# Mutating a nanobody against a GK1464-like protein

The target is a GK1464-like domain-containing protein from *Paraliobacillus ryukyuensis*.

Target sequence: MELIKKQAVIDELRSKLELWKNACEVAHIDVYQHYQNGDLCYLGFQLSKQTRNFQIYLPYLIYDEEQLMPLTPIWTIEQSDNPIKKGFENVEQVISSILIAS

Starting nanobody (each chain is numbered sequentially): QVQLQESGGGLVQAGGSLRLSCAASGQTDSIIAMGWFRQAPGKEREFVALIWWIGGGTYYADSVQGRFTISRDNAETTVYLQMNSLKPEDTAVYYCAAYADSDRPPRPYEQYWGQGTQVTVSS

Folding the sequences together gives this model.
């Protein structure tokens, strides 16, 4: 499998903002980026639905300044004041989880 | 907590082969990926190979592509690095790494390292 350019991942996420906004039925959605100490980063979406904040992402290993390796195809959802939820195998499972939680 | 133990390093002639092993223990059910890094004296640590625990996807550094193969056993607690066609440039300490679910928010994942195993390729 090939290394992925970080900017390509971010551009793809930006291109999907309106699709995810409509699918999750929210007024606002942005690209989420979080860089953890060492070589880990998390890329995905952040949104607010009612009074709840969600971060939805995949974890990556930073190969160099430009390239990433995905660590798993499995999505993670963080929700305000709740335990982190993992095991979402595809976009439809993620969207369904957000819709049910609201 | 995950603990990693490498084995299989040693001295080998150029063109030879070695197989490294990394056994994981502790909270191994939380592992999502494992891999290998290496560090030669006076150089920065560099990525060698990675394998996903879900789906089995693999990644390799360009310098080892086609010569090294990462794999895991069916018990899913041990990874291997088969190193073929070894070159003197492959001489380094090889470190096993594991990436796992964190039980300590706010970090969703943790990275763990082994102590390393020396590989020396003589010309």
């Amino acid at each position: 499998m090939e290394l992925i350019k970080k900017q390509a991942v971010i551009d793809e996420l930006r291109s999907k903002l309106e699709l995810w906004k409509n699918a999750c039925e929210v007024a606002h959605i942005d690209v989420y980026q979080h860089y953890q100490n060492g070589d880990l980063c998390y890329l995905g979406f952040q949104l607010s639905k009612q009074t709840r904040n969600f971060q939805i992402y995949l974890p990556y290993l930073i190969y160099d300044e430009e390239q990433l390796m995905p660590l798993t195809p499995i999505w993670t959802i963080e929700q305000s004041d709740n335990p982190i939820k993992k095991g979402f195998e595809n976009v439809e499972q993620v969207i369904s989880s957000i819709l049910i939680a609201s | 907590q995950v603990q990693l133990q490498e084995s299989g390093g040693g001295l080998v002639q150029a063109g030879g082969s070695l197989r490294l092993s990394c056994a994981a223990s502790g909270q191994t059910d939380s592992i999502i990926a494992m891999g290998w890094f290496r560090q030669a004296p006076g150089k920065e640590r560099e990525f060698v190979a990675l394998i996903w625990w879900i789906g089995g996807g693999t990644y390799y550094a360009d310098s080892v592509q086609g010569r090294f193969t990462i794999s895991r056993d069916n018990a899913e607690t041990t990874v291997y690095l088969q190193m073929n066609s070894l070159k003197p440039e492959d001489t380094a300490v090889y470190y096993c790494a594991a990436y796992a679910d964190s039980d300590r928010p706010p970090r969703p994942y943790e990275q763990y390292w082994g102590q390393g195993t020396q590989v020396t390729v003589s010309s």

All structures and binding effects here are computed, not measured, and may be mistaken.

## Variant 1

The nanobody's isoleucine 32, in CDR1 against target Thr72, is mutated to leucine. Predicted binding is weaker, so the start remains the running best. Leucine meets target Leu71 instead, and contacts in the binder's CDR2 shift. Since the two side chains are equal in size, shape probably matters here.

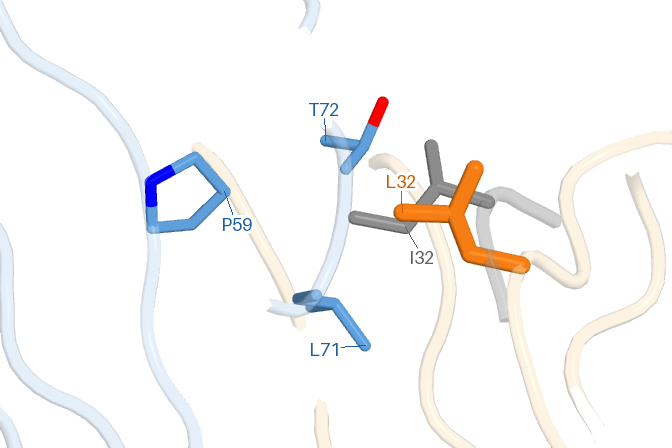
Isoleucine 32 to leucine near target Leu71 and Thr72, with the old side chain gray, the new one orange and target residues blue. Only one of the repeated predictions is pictured each time, with dashes for its possible hydrogen bonds; a bond that most other predictions lack is treated as absent in the text.

## Variant 2

Glycine 57 to isoleucine in CDR2 accompanies proline 106 to lysine in CDR3. The old residues only graze target Met1 and Glu78, respectively. The modelled interface improves, making this the running best. Ile57 adds little contact, while Lys106 hydrogen-bonds to the backbone of target Asp81 and Asn82. Those bonds may help, but neither mutation is tested alone.

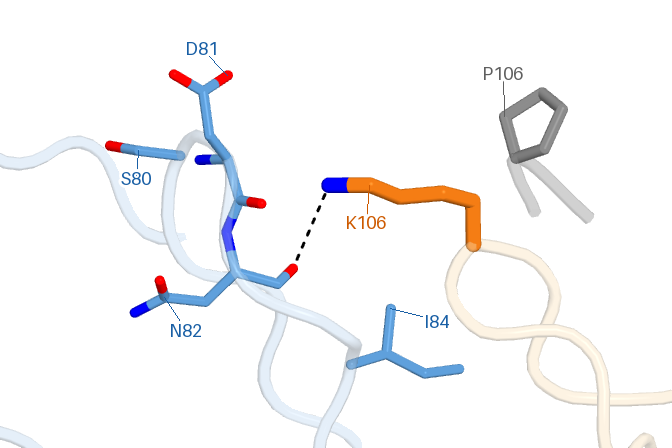
Proline 106 to lysine beside target Asp81 and Asn82.

## Variant 3

Isoleucine 32, now against target Leu71, becomes proline, and CDR2's tyrosine 59, against target Leu3 and Met69, becomes valine. The pair is predicted to bind much worse and is dropped. Pro32 has no stable contact, while Val59 touches target Met1 and Met69. Lost hydrophobic coverage at either site could be responsible.

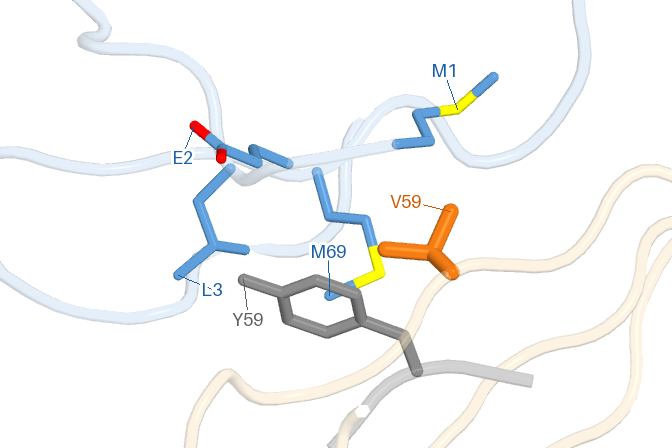
Tyrosine 59 to valine near target Met1, Leu3 and Met69.

## Variant 4

This variant changes aspartate 29 to serine in CDR1 and glutamine 111 to arginine in CDR3. Asp29 has no lasting target contact, and Gln111 rests against target Asp39. The predicted effect is negative, so both are discarded. Ser29 stays unengaged and Arg111 forms a salt bridge with Asp39, so the direct contacts do not explain the decline.

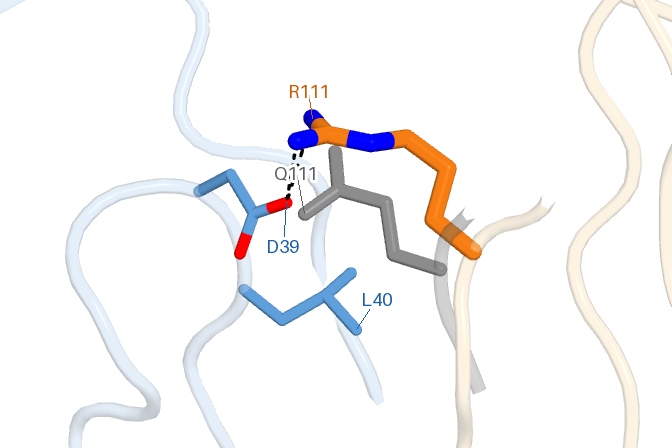
Glutamine 111 to arginine beside target Asp39 and Leu40.

## Variant 5

CDR3 receives arginine 104 to asparagine, proline 105 to serine and glutamine 111 to arginine. Arg104 skims target Ile84, Pro105 lies against target Pro83 with a backbone hydrogen bond to Ile84, and Gln111 touches target Asp39.

The combination is expected to hurt and is set aside. Asn104 and Ser105 make little contact, and the Arg111 salt bridge to Asp39 again brings no net gain, perhaps because pairing charges means shedding bound water.

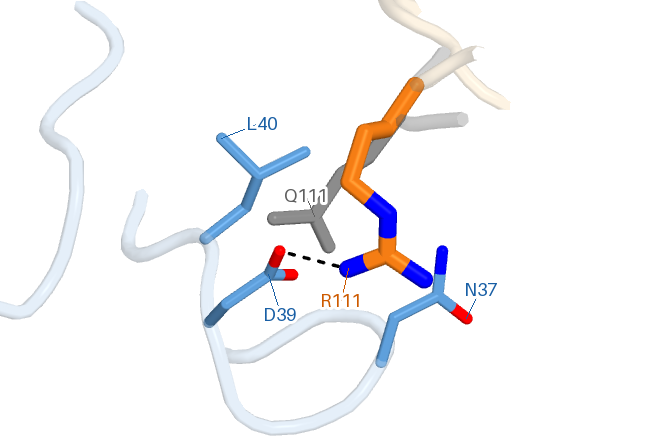
Glutamine 111 to arginine near target Asn37, Asp39 and Leu40.

## Variant 6

The mutations are leucine 50 to arginine in CDR2, arginine 107 to lysine and glutamine 111 to serine. Leu50 contacts target Leu61, Arg107 hydrogen-bonds to target Gln36, and Gln111 touches target Asp39.

The modelled interface deteriorates sharply, and variant 2 stays. Lys107 loses the Gln36 bond, while Ser111 gains one to Asp39. Arg50 bonds to the backbone of target Pro70 but brings a charge against target Leu61 and Met69, plausibly a heavy cost.

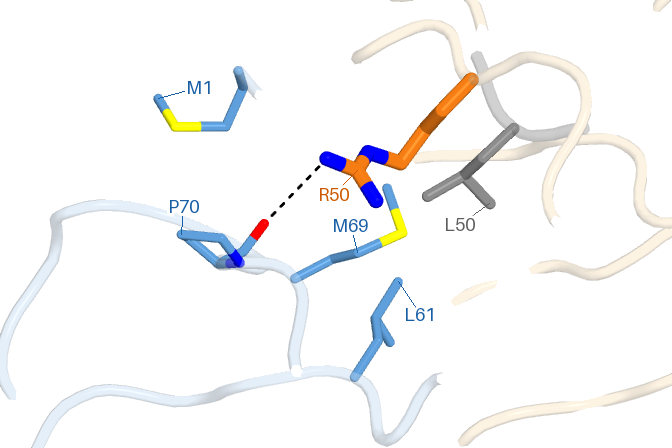
Leucine 50 to arginine among target Leu61, Met69 and Pro70.

## Variant 7

Tryptophan 52 to threonine in CDR2 joins arginine 104 to asparagine and proline 105 to serine. Trp52 touches target Met1 and Met69 and bonds to the backbone of target Leu71. Arg104 skims target Ile84, and Pro105 holds target Pro83 and Ile84.

Predicted binding is much stronger, and this becomes the running best. Thr52 sits against Leu71, and binder Ile54 gains target Pro73 and Ile74, while Asn104 and Ser105 merely brush Ile84. A smaller residue at 52 may let CDR2 settle closer, although no variant isolates it.

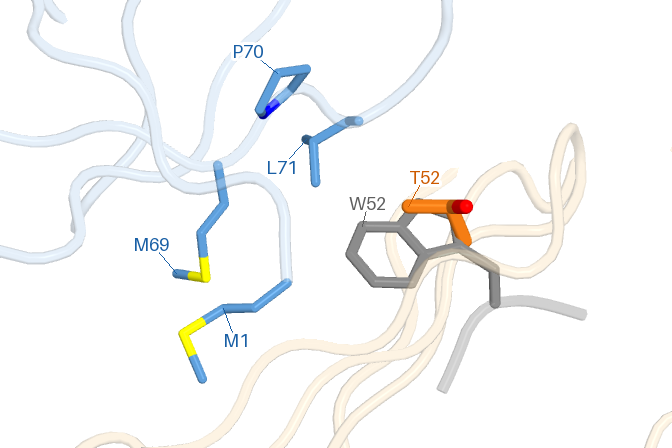
Tryptophan 52 to threonine near target Met69, Pro70 and Leu71.

## Variant 8

Serine 105, at the fringe of target Ile84, becomes glutamate. Predicted binding is essentially unchanged, so serine stays. Glutamate is just as loosely engaged, suggesting that this side chain faces mostly solvent.

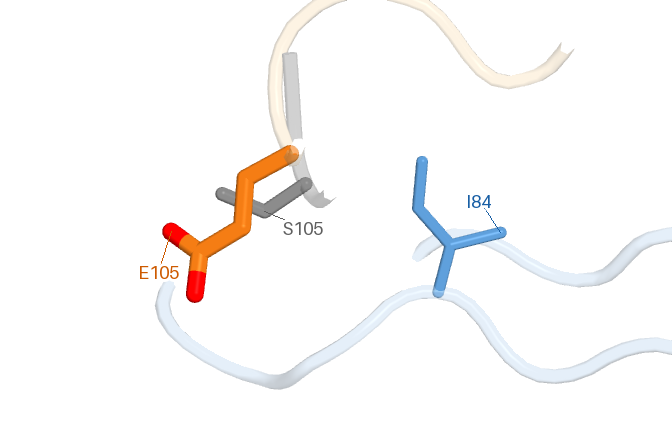
Serine 105 to glutamate beside target Ile84.

## Variant 9

Isoleucine 32 to valine is paired with aspartate 101 to glutamate in CDR3. Ile32 touches target Leu71 and Thr72, and Asp101 forms a salt bridge with target Lys86. The predicted effect is neutral, and neither is kept. Val32 retains only Thr72, and Glu101 touches Lys86 without the bridge. New contacts from binder Arg107 and Tyr109 to target Gln36 may compensate.

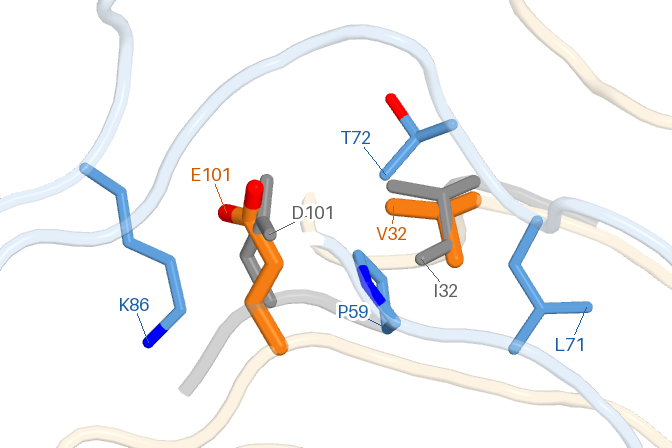
Isoleucine 32 to valine and aspartate 101 to glutamate, with target Leu71, Thr72 and Lys86.

## Variant 10

Threonine 52, against target Leu71, becomes tyrosine, and CDR3's tyrosine 109 becomes tryptophan. Tyr109 nestles among target Tyr42, Tyr57 and Pro59 and hydrogen-bonds to target Thr76.

This pair is expected to hurt badly, leaving variant 7 in place. Tyr52 gains target Pro70, but binder Ile54 loses target Pro73 and Ile74, as though bulk displaces CDR2. Trp109 reaches Leu71 and Thr72 on the target while giving up Tyr57 and the Thr76 bond. Either enlargement could be costly.

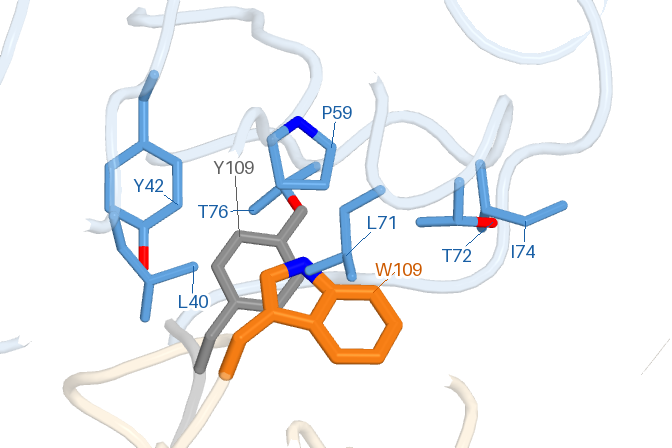
Tyrosine 109 to tryptophan among target Tyr42, Pro59, Leu71 and Thr76.

## Variant 11

Isoleucine 32, touching target Leu71 and Thr72, is mutated to phenylalanine. The variant is predicted to bind better and takes over as the running best. The ring keeps both contacts and extends to target Pro59, probably filling a hydrophobic patch more fully. Binder Phe47 and Leu50 gain target Leu61 and Leu71, respectively, though the salt bridge from Asp101 to target Lys86 disappears.

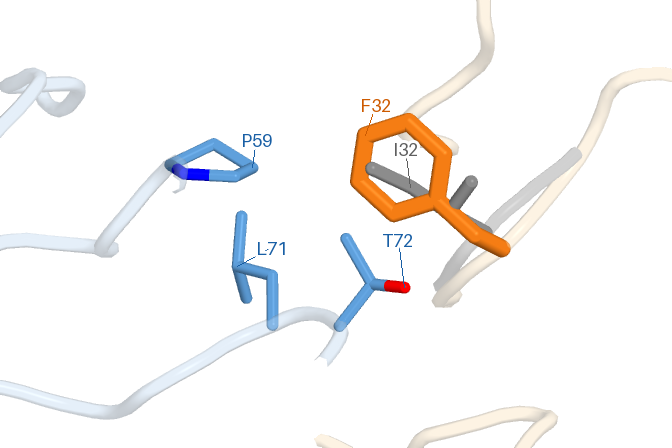
Isoleucine 32 to phenylalanine against target Pro59, Leu71 and Thr72.

## Variant 12

Phenylalanine 32 to isoleucine comes with lysine 106 to glutamate and arginine 107 to asparagine. Phe32 covers target Pro59, Leu71 and Thr72, while the other two lie loosely by target Ile84. The predicted effect is negative, so none is retained. Glu106 makes little contact and Asn107 bonds to target Gln36. Ile32 loses Pro59, and undoing the previous gain probably contributes to the decline.

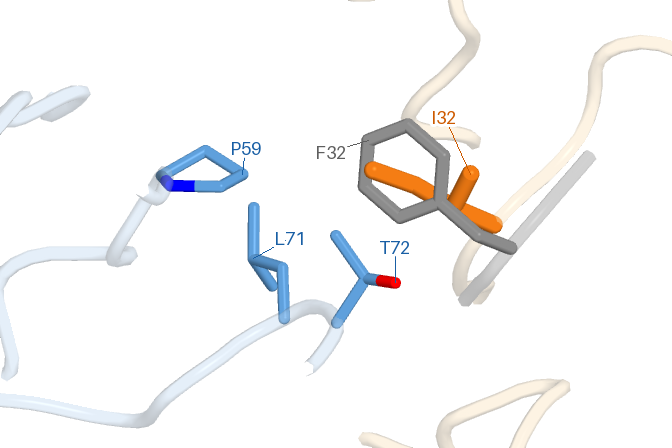
Phenylalanine 32 to isoleucine near target Pro59, Leu71 and Thr72.

## Variant 13

Tyrosine 59 becomes phenylalanine. The tyrosine lies across target Met1, Glu2, Met69 and Pro70, bonding to the Pro70 backbone. Predicted binding holds level, and tyrosine stays. Phenylalanine loses the bond but keeps the packing and adds target Leu3, so the ring seems to matter more than the hydroxyl.

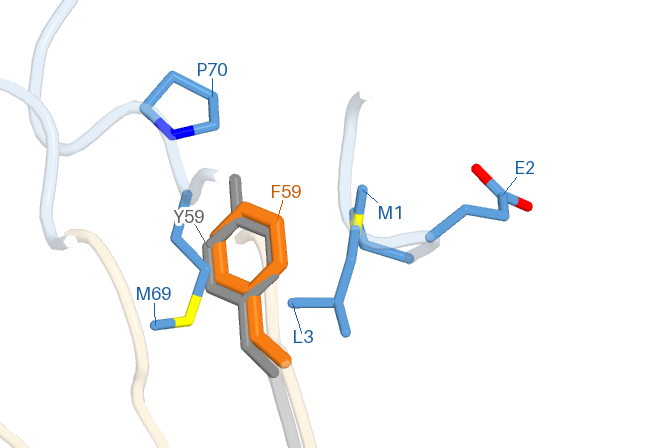
Tyrosine 59 to phenylalanine among target Met1, Leu3, Met69 and Pro70.

## Variant 14

This variant combines threonine 58 to tryptophan, asparagine 104 to tyrosine and proline 108 to glutamate. Thr58 shares a backbone hydrogen bond with target Met1, Asn104 grazes target Lys86, and Pro108 sits among target Tyr42, Tyr57 and Ile84.

Predicted binding is far weaker, and all are discarded. Trp58 keeps the backbone bond and Tyr104 leans on Lys86, but Glu108 moves to target His34 and Gln36. Vacating proline's hydrophobic site is a likely cause.

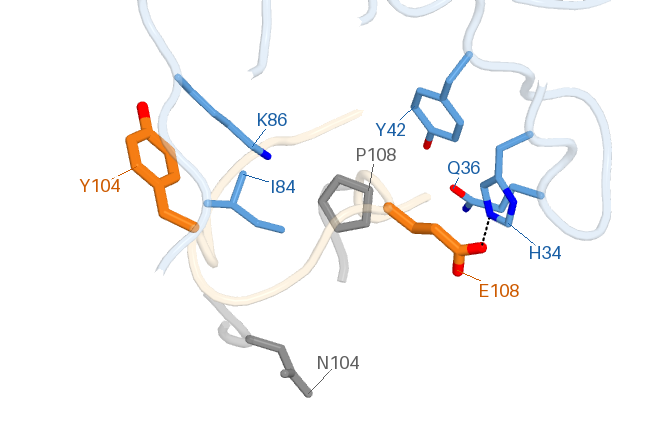
Proline 108 to glutamate and asparagine 104 to tyrosine near target His34, Tyr42 and Lys86, with the old binder laid onto the new pose.

## Variant 15

CDR3 takes tyrosine 99 to lysine, serine 105 to methionine and glutamine 111 to asparagine. Tyr99 contacts target Leu40, Leu61 and Leu71. Ser105 now touches target Pro83 and bonds to the Ile84 backbone, and Gln111 bonds to target Asp39.

The modelled interface deteriorates, so variant 11 stands. Met105 and Asn111 lose those bonds. Lys99 trades the leucines for a salt bridge with Asp39, probably a poor exchange.

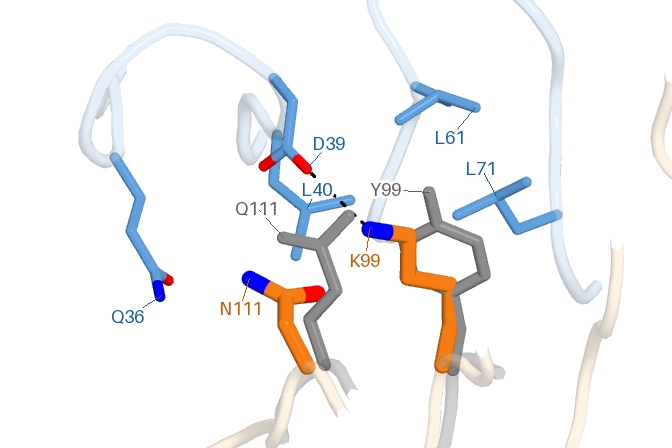
Tyrosine 99 to lysine and glutamine 111 to asparagine near target Asp39, Leu40, Leu61 and Leu71.

## Variant 16

The mutations are serine 105 to threonine, lysine 106 to arginine and tyrosine 109 to tryptophan. Ser105 holds target Pro83 and Ile84, Lys106 brushes Ile84, and Tyr109 engages target Tyr42, Tyr57, Pro59 and Thr76.

This variant is predicted to bind far worse and is dropped. Thr105 loses the backbone bond to Ile84, and Arg106 remains peripheral. Trp109 again forfeits Tyr57 and the Thr76 bond, strengthening the suspicion that it fits poorly.

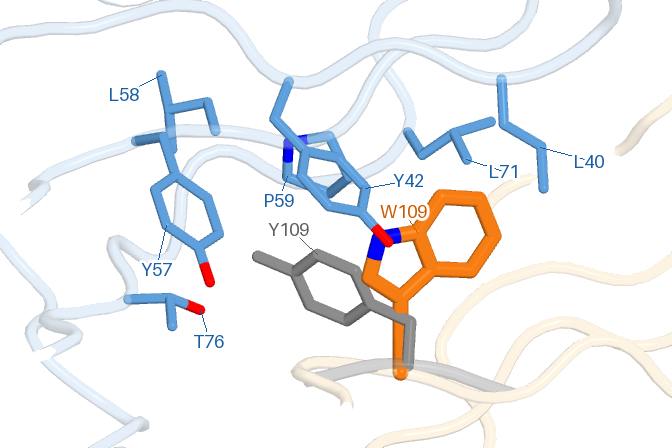
Tyrosine 109 to tryptophan near target Tyr42, Tyr57, Pro59 and Thr76.

## Variant 17

Phenylalanine 32, on target Pro59, Leu71 and Thr72, becomes methionine. Tyrosine 109, on target Tyr42, Tyr57, Pro59 and Thr76, becomes leucine. The change is expected to hurt and is not kept. Met32 misses Pro59, while Leu109 gains target Leu40 and backbone hydrogen bonds but loses Tyr57 and Thr76. Hydrophobicity alone apparently cannot replace this pair of rings.

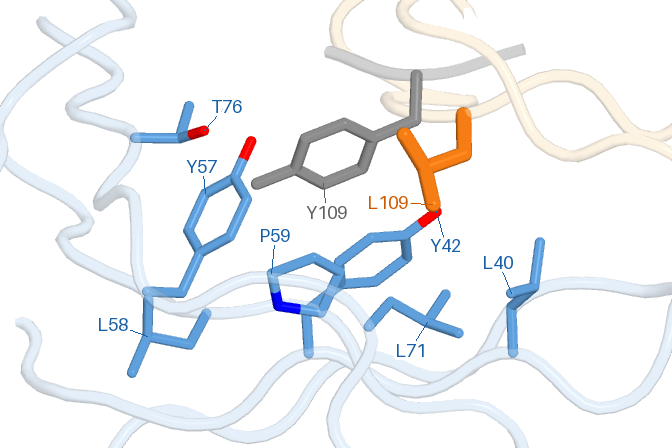
Tyrosine 109 to leucine near target Leu40, Tyr42, Tyr57 and Thr76.

## Variant 18

Tyrosine 99 to glutamate accompanies asparagine 104 to tyrosine and proline 108 to alanine. Tyr99 lies against target Leu40, Leu61 and Leu71, Asn104 skims target Lys86, and Pro108 contacts target Tyr42, Tyr57 and Ile84.

The predicted effect is strongly negative, and the running best stands. Tyr104 finds no stable partner, Ala108 loses Tyr42, and Glu99 loses Leu40. Placing a charge against the remaining leucines is probably expensive.

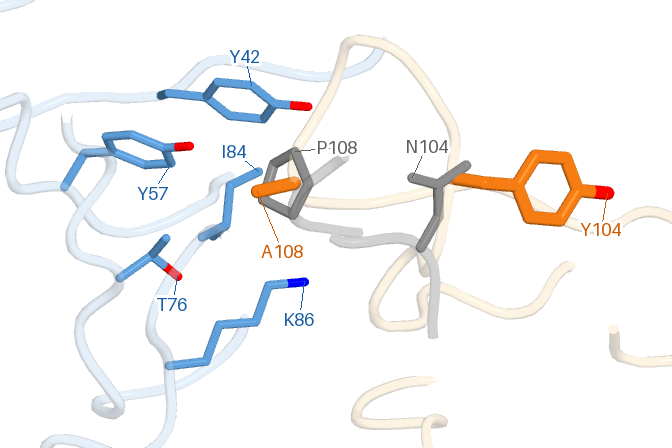
Proline 108 to alanine and asparagine 104 to tyrosine near target Tyr42, Tyr57, Ile84 and Lys86.

## The best design

Variant 11 is the best overall, with a confidently modelled interface and much stronger predicted binding than the start. It carries Phe32, Thr52, Ile57, Asn104, Ser105 and Lys106.

Final sequence: QVQLQESGGGLVQAGGSLRLSCAASGQTDSIFAMGWFRQAPGKEREFVALITWIGGITYYADSVQGRFTISRDNAETTVYLQMNSLKPEDTAVYYCAAYADSDNSKRPYEQYWGQGTQVTVSS

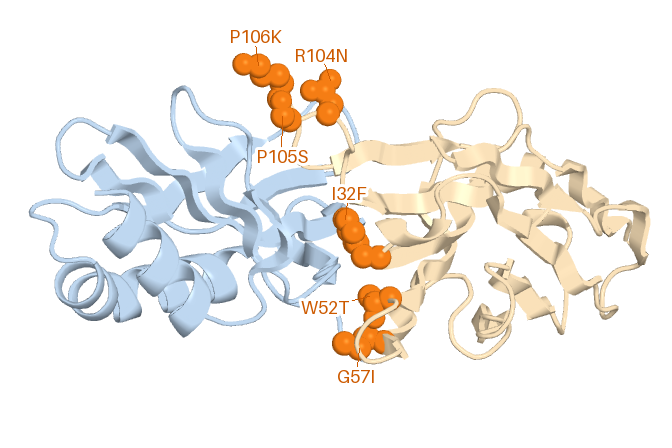
The final complex, with the target pale blue, the binder pale orange and side chains that differ from the start as orange spheres.

## What this target wants

The predictions favor hydrophobic coverage of target Leu40, Pro59, Leu61, Met69 and Leu71, supplied by binder Phe32, Phe37, Phe47, Leu50 and Tyr99. Phenylalanine at 32 is the only gain traced to a single mutation. In CDR2, they favor a small residue at 52, with Ile54 reaching target Pro73 and Ile74, and an aromatic ring at 59. In CDR3, they favor Pro108 and Tyr109 against target Tyr42 and Tyr57, with Tyr109 bonding to target Thr76. Binder position 105 tolerates either serine or glutamate.

The predictions disfavor charges at binder positions 50, 99 and 108, bulk at 52 and tryptophan at 109, though this evidence comes from combined mutations. No variant that adds a salt bridge to target Asp39 improves predicted binding, so such a bridge is a poor reason to give up hydrophobic fit.